# Designing a minibinder for endoribonuclease YbeY

The target is endoribonuclease YbeY from Chloroflexota.

Target sequence: MDEALLVEAARATLAQQGVEEPVEMTVVIVGDETIQALNRRFRDVDAPTDVLAFPHETRGPFVGAPGLPRYLGDVVISYPRAEAQAQEAGHPVEAELRLLVVHGVLHLLGHDHADPEEKARMWAAQEAVLRRLGYRPPTADRRPPPRGRHRGAGQWGTKGQR

Starting binder sequence: MSDRDPFMSVGVYWADRPLPESMLDNLSIIARFAQADGDDARYERLAAELRRELRERGWSEEEIEETLAAVREFAEAMREGAERDRR

Nothing here is measured in a laboratory; all structures and effects on binding are a model's predictions.

## 1. Asp25 to Pro and Arg57 to Leu

The binder's loop residue Asp25 forms a salt bridge with target Arg41 and a backbone hydrogen bond with Gly154. Binder Arg57, in helix 2, only grazes target Trp156, Gly157 and Lys159. What follows from Asp25 to Pro together with Arg57 to Leu?

The pair is predicted to diminish binding, so the starting design remains the running best. The mutant cannot be placed reliably on the target. Proline removes a charge and restricts the backbone, which may matter, but neither substitution is tested alone.

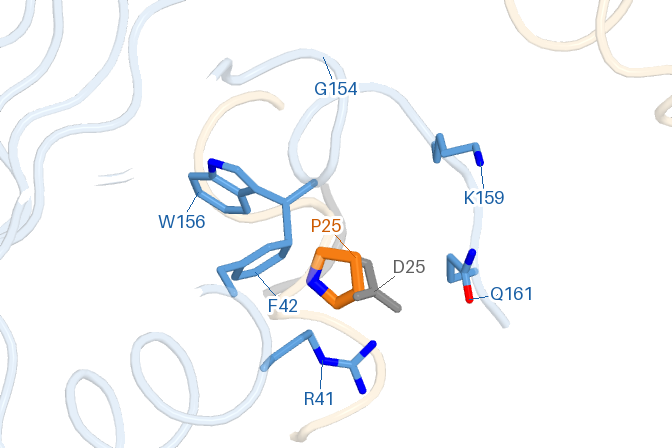
Asp25 to Pro near target Arg41, Gly154 and Trp156, with the old side chain gray, the new one orange and target residues blue. Only one of the repeated predictions is pictured each time, with dashes for its possible hydrogen bonds; the description keeps to bonds found in a majority of the models.

## 2. Ser9 to Arg

Ser9, in the binder's strand, makes backbone hydrogen bonds with target Val23 and Met25 and rests against Glu24. How does Ser9 to Arg fare?

Predicted binding is essentially unchanged, and serine stays. Arginine preserves those contacts and adds a salt bridge with Glu24, but the binder moves, and its Ile29 and Leu46 leave target Phe62. The gain and losses may cancel.

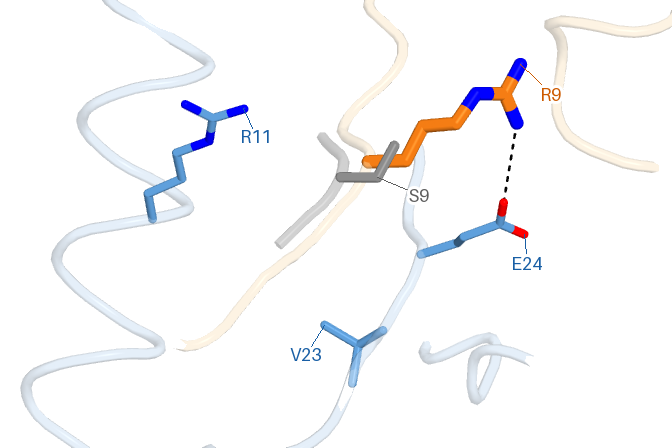
Ser9 to Arg beside target Arg11, Val23 and Glu24.

## 3. Arg32 to Lys

In binder helix 1, Arg32 forms a salt bridge with target Glu24 and lies against Phe62 and Tyr71. What does Arg32 to Lys do?

It is predicted to diminish binding and is dropped. No dependable arrangement of the complex emerges. Since lysine is also positive, the site may need arginine's longer reach or its flat guanidinium group, which suits aromatic neighbors.

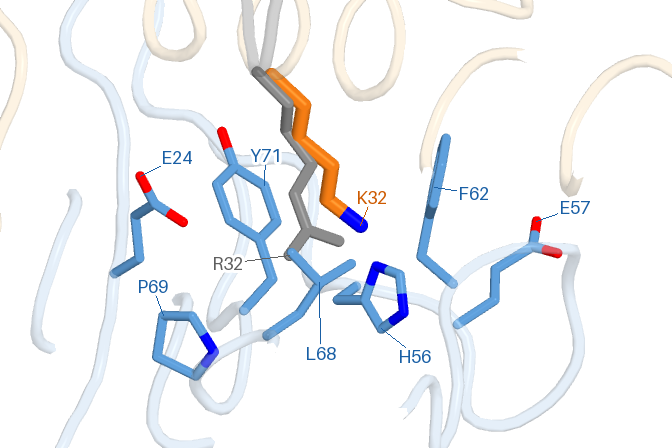
Arg32 to Lys among target residues including Glu24, Phe62 and Tyr71.

## 4. Tyr43 to Arg

Tyr43, in binder helix 2, has no consistent partner on the target. What is the effect of Tyr43 to Arg?

This mutant is predicted to boost binding greatly and becomes the running best. Arg43 has no consistent partner either, but the binder repositions. Its Glu21 trades a salt bridge with target Arg41 for one with Arg40, its Leu27 meets target Trp156, and its Ile29 and Arg32 leave target Phe62. The benefit is presumably indirect, perhaps through how the helices settle.

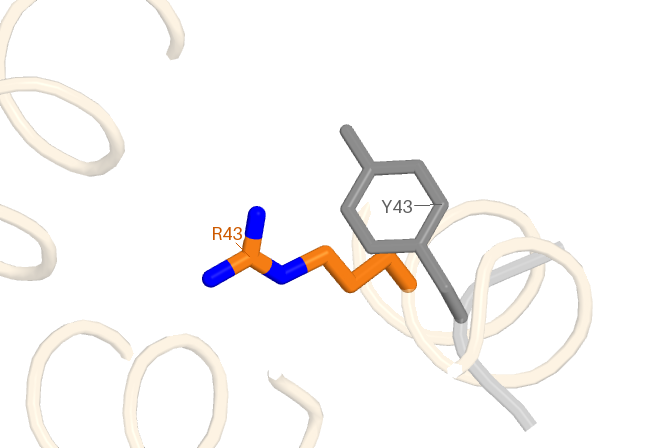
Tyr43 to Arg, with no target residue near enough to draw.

## 5. Ala15 to Thr

The binder's strand residue Ala15 pairs its backbone with that of target Ile29. What happens with Ala15 to Thr?

Modelled binding stays about level, so alanine is retained. Threonine keeps the backbone hydrogen bond, while binder Trp14 loses a hydrogen bond to target Glu3. The small polar side chain seems to add nothing useful.

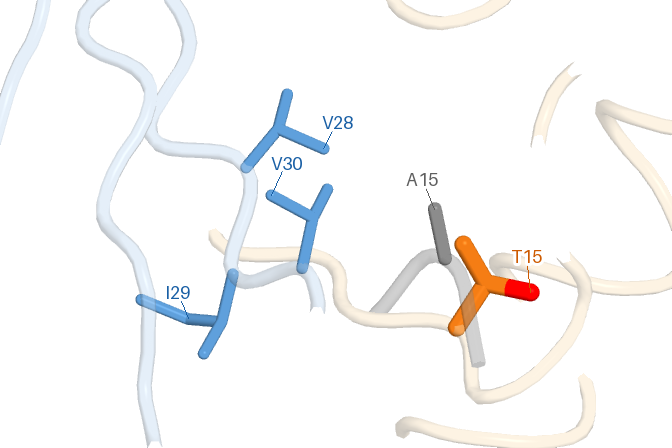
Ala15 to Thr beside target Val28, Ile29 and Val30.

## 6. Phe7 to Ile

Just before the binder's strand, Phe7 leans on target Pro22 and shares a backbone hydrogen bond with Val23. How does Phe7 to Ile compare?

The predictions show little difference, and Phe7 stays. Isoleucine keeps the hydrogen bond but loses the Pro22 contact, while binder Arg86 gains a salt bridge with target Glu3. The aromatic ring appears dispensable, or its loss is offset.

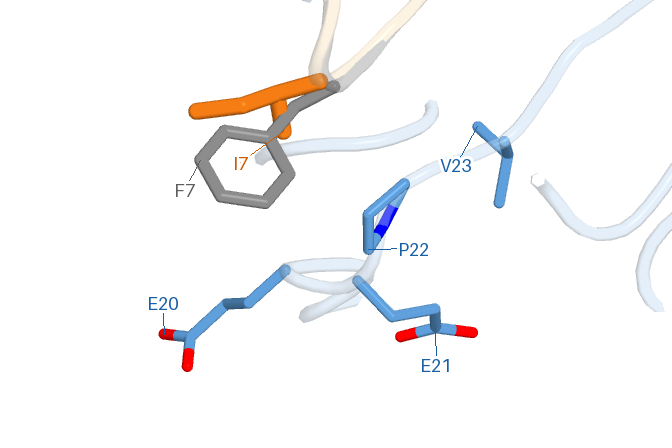
Phe7 to Ile near target Glu20, Glu21, Pro22 and Val23.

## 7. Val12 to Asn

From the binder's strand, Val12 nestles against target Glu3 and Leu6. What comes of Val12 to Asn?

The substitution is predicted to diminish binding and is not kept. Asparagine merely brushes target Ile29, and the binder shifts. Despite some new contacts, binder Phe7 loses its backbone bond to target Val23, and binder Met8 loses its hold on target Arg11. A polar amide probably suits the surface around Leu6 poorly, unsettling the strand.

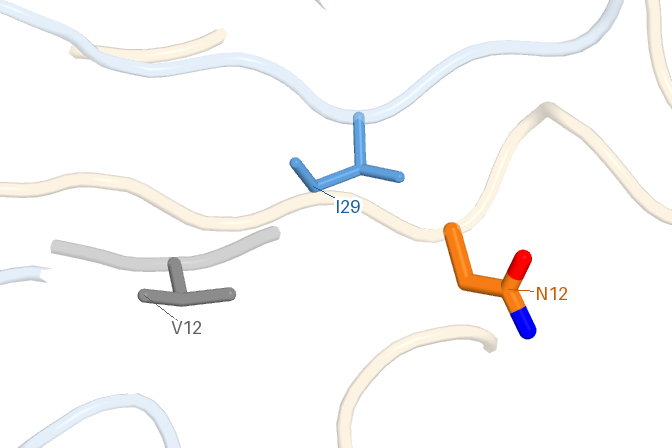
Val12 to Asn near target Ile29, with the old binder overlaid on the new pose.

## 8. Trp59 to Arg

In the running best, the binder's loop residue Trp59 makes no lasting contact with the target. What does Trp59 to Arg bring?

It is predicted to boost binding and is carried forward. Arg59 also lacks a lasting contact. Elsewhere, target Glu3 gains a salt bridge with binder Arg86 and loses its hydrogen bond with binder Trp14. A charged residue may suit this loop better, but the contacts offer no clear explanation.

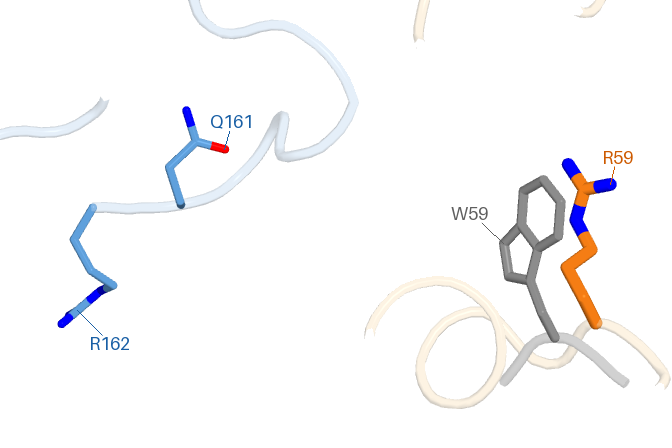
Trp59 to Arg with target Gln161 and Arg162.

## 9. Leu27 to Val

Leu27, in binder helix 1, now sits against target Leu38 and Val76. How does Leu27 to Val turn out?

This substitution is predicted to diminish binding sharply, so leucine stays. Valine touches target Trp156 instead of either former partner. Though still hydrophobic, it is probably too short to reach the same patch, and its branching near the backbone is less suited to a helix.

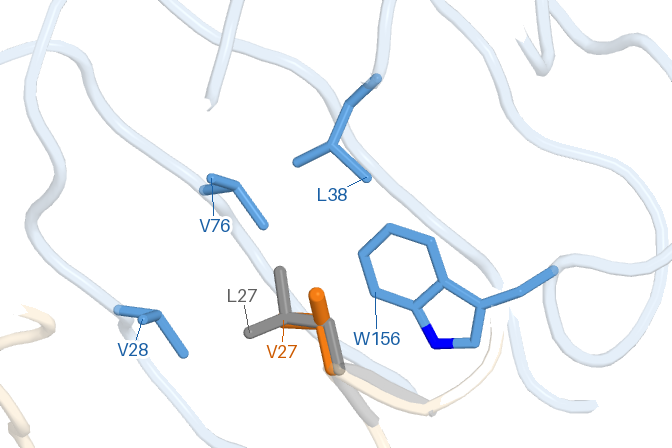
Leu27 to Val with target Val28, Leu38, Val76 and Trp156.

## 10. Ser28 to Arg

Next along the binder's helix, Ser28 makes a hydrogen bond with target Asp74. What results from Ser28 to Arg?

The mutant is predicted to diminish binding greatly and is set aside. Arginine only skims target Asp74, Trp156 and Gln161. Binder Met8 also parts from target Val23, and binder Leu27 from target Val76. Opposite charges help only when the geometry fits, and this spot probably has room for a small hydroxyl but not a long side chain.

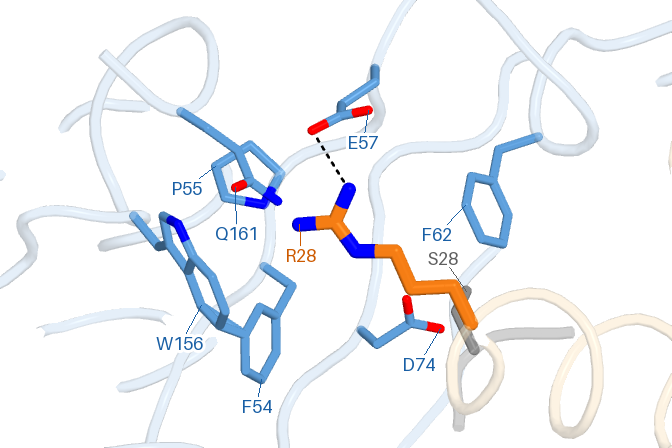
Ser28 to Arg among target residues including Phe54, Asp74, Trp156 and Gln161.

## 11. Glu21 to Asp

The binder's loop residue Glu21 holds a salt bridge with target Arg40. What is the outcome of Glu21 to Asp?

Computed binding hardly moves, and glutamate remains. Aspartate makes the same bridge, and binder Trp14 regains its hydrogen bond to target Glu3. The loop apparently accommodates an acid of either length.

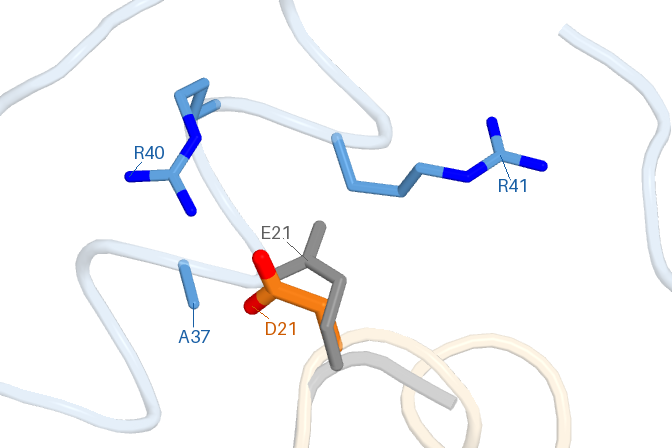
Glu21 to Asp near target Ala37, Arg40 and Arg41.

## 12. Arg32 to Lys and Arg42 to Ala

Binder Arg32 now rests on target Tyr71, while binder Arg42, in helix 2, forms a salt bridge with target Glu24. What happens when Arg32 to Lys accompanies Arg42 to Ala?

Together they are predicted to diminish binding severely, and both arginines stay. The binder's placement becomes uncertain. Alanine cannot form the salt bridge, which may compound the cost seen earlier with lysine. However, the surrounding sequence has changed since then, so each substitution's share is unknown.

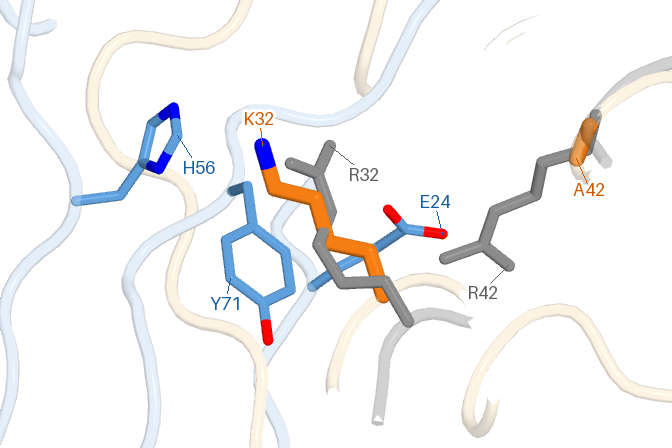
Arg32 to Lys and Arg42 to Ala, overlaid on the earlier design's pose, with target Glu24, His56 and Tyr71.

## 13. Ala15 to Leu

At the end of the binder's strand, Ala15 still shares a backbone hydrogen bond with target Ile29. How does Ala15 to Leu fare?

Leucine is predicted to boost binding and joins the running best. The backbone bond persists, and binder Leu27 loses contact with target Val76, so the contacts do not explain the gain. Since threonine makes little difference here, a larger nonpolar side chain may help support the strand's end.

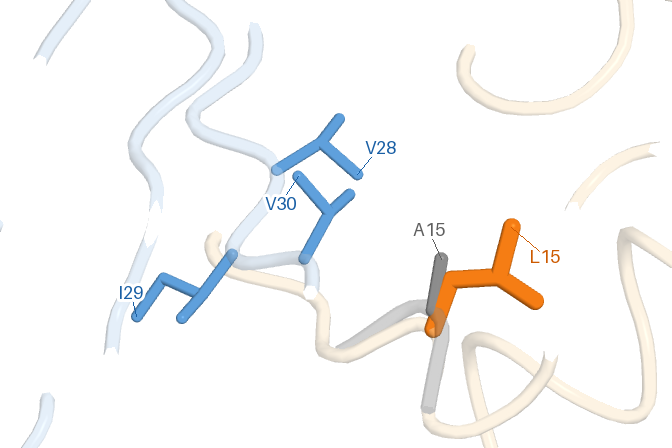
Ala15 to Leu beside target Val28, Ile29 and Val30.

## 14. Ser9 to Arg

Binder Ser9 continues to pair with the backbone of target Val23 and Met25 and to touch Glu24. What does Ser9 to Arg do in the present running best?

Predicted binding is again about the same, and serine is kept. Arginine retains those contacts, this time without a salt bridge. Both results suggest that this position works mainly through its backbone.

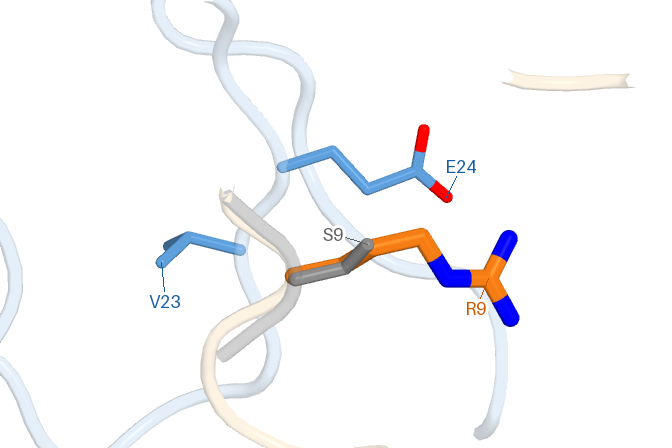
Ser9 to Arg beside target Val23 and Glu24.

## 15. Glu21 to Asp

In its loop, binder Glu21 no longer engages the target consistently. What follows from Glu21 to Asp now?

Binding is predicted to hold steady, leaving the running best as it is. Aspartate restores the salt bridge with target Arg40. That bridge seems to be worth little, perhaps because water competes for both charges.

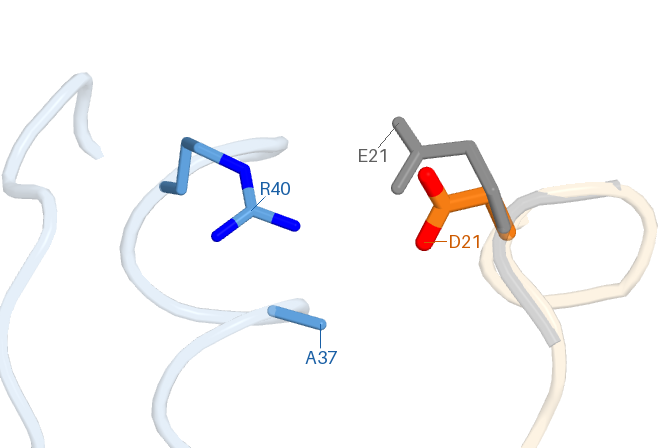
Glu21 to Asp near target Ala37 and Arg40.

## 16. Tyr13 to Phe and Asp85 to His

The binder's strand residue Tyr13 lies against target Thr26 and makes backbone hydrogen bonds with Val27 and Ile29. Binder Asp85, in helix 3, only grazes target Met1. What is the effect of Tyr13 to Phe with Asp85 to His?

The combination is predicted to boost binding, and both substitutions are kept. Phenylalanine preserves tyrosine's contacts, suggesting that the hydroxyl is unnecessary, while His85 gains a backbone hydrogen bond with Met1. Either substitution, or both, could be responsible.

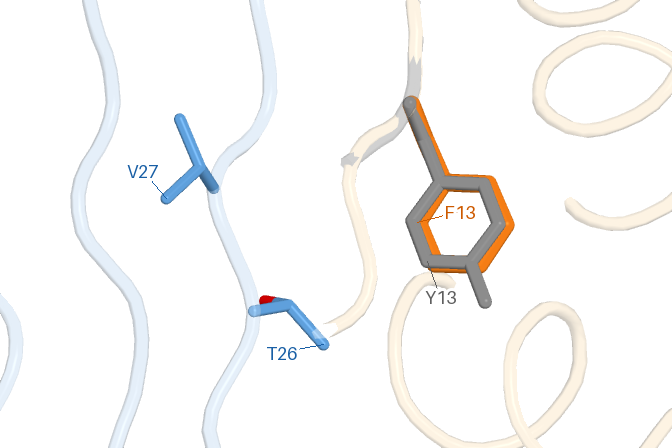
Tyr13 to Phe beside target Thr26 and Val27.

## What the predictions favor

The best design overall carries Tyr13 to Phe, Ala15 to Leu, Tyr43 to Arg, Trp59 to Arg and Asp85 to His. It is predicted to bind far better than the start, with a confidently modelled interface.

Final binder sequence: MSDRDPFMSVGVFWLDRPLPESMLDNLSIIARFAQADGDDARRERLAAELRRELRERGRSEEEIEETLAAVREFAEAMREGAERHRR

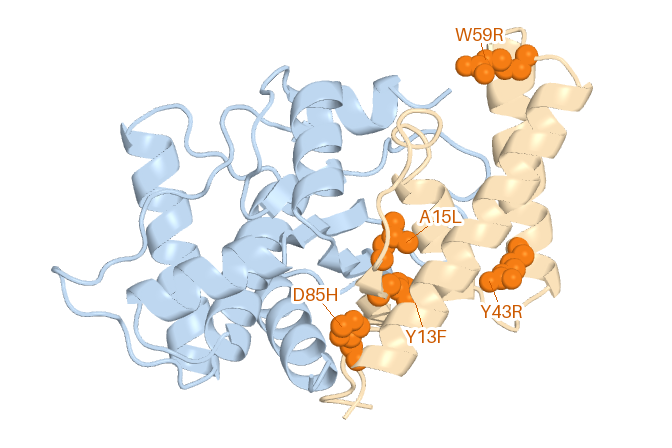
The final complex, with the target pale blue, the binder pale orange and side chains that differ from the start as orange spheres.

The predictions favor a binder whose residues 7 to 15 pair, backbone to backbone, with the target strand from Val23 to Ile29. Nonpolar side chains accompany this pairing: binder Met8, Val10 and Val12 cover the target helix bearing Leu6, Val7 and Leu14, while binder Trp14 meets target Ile29 and Tyr79. Binder position 13 suits an aromatic ring and position 15 prefers leucine, whereas positions 7 and 9 tolerate the alternatives tried.

Beside the strand, the favored binder has leucine at 27 against target Leu38 and Phe54, and a small hydrogen-bonding serine at 28 for target Asp74. It retains Arg32 against target Tyr71, Arg42 opposite target Glu24, and Asp25 opposite target Arg41. Arginines at binder positions 43 and 59 are also favored, apparently for indirect reasons.

The predictions argue against a polar amide at binder position 12, a shorter side chain at 27, a long charged one at 28 and lysine at 32. Proline at 25, leucine at 57 and alanine at 42 are suspect, though tested only in pairs. Extra salt bridges from positions 9 or 21 bring no clear predicted gain, so preserving strand pairing and side-chain fit comes first.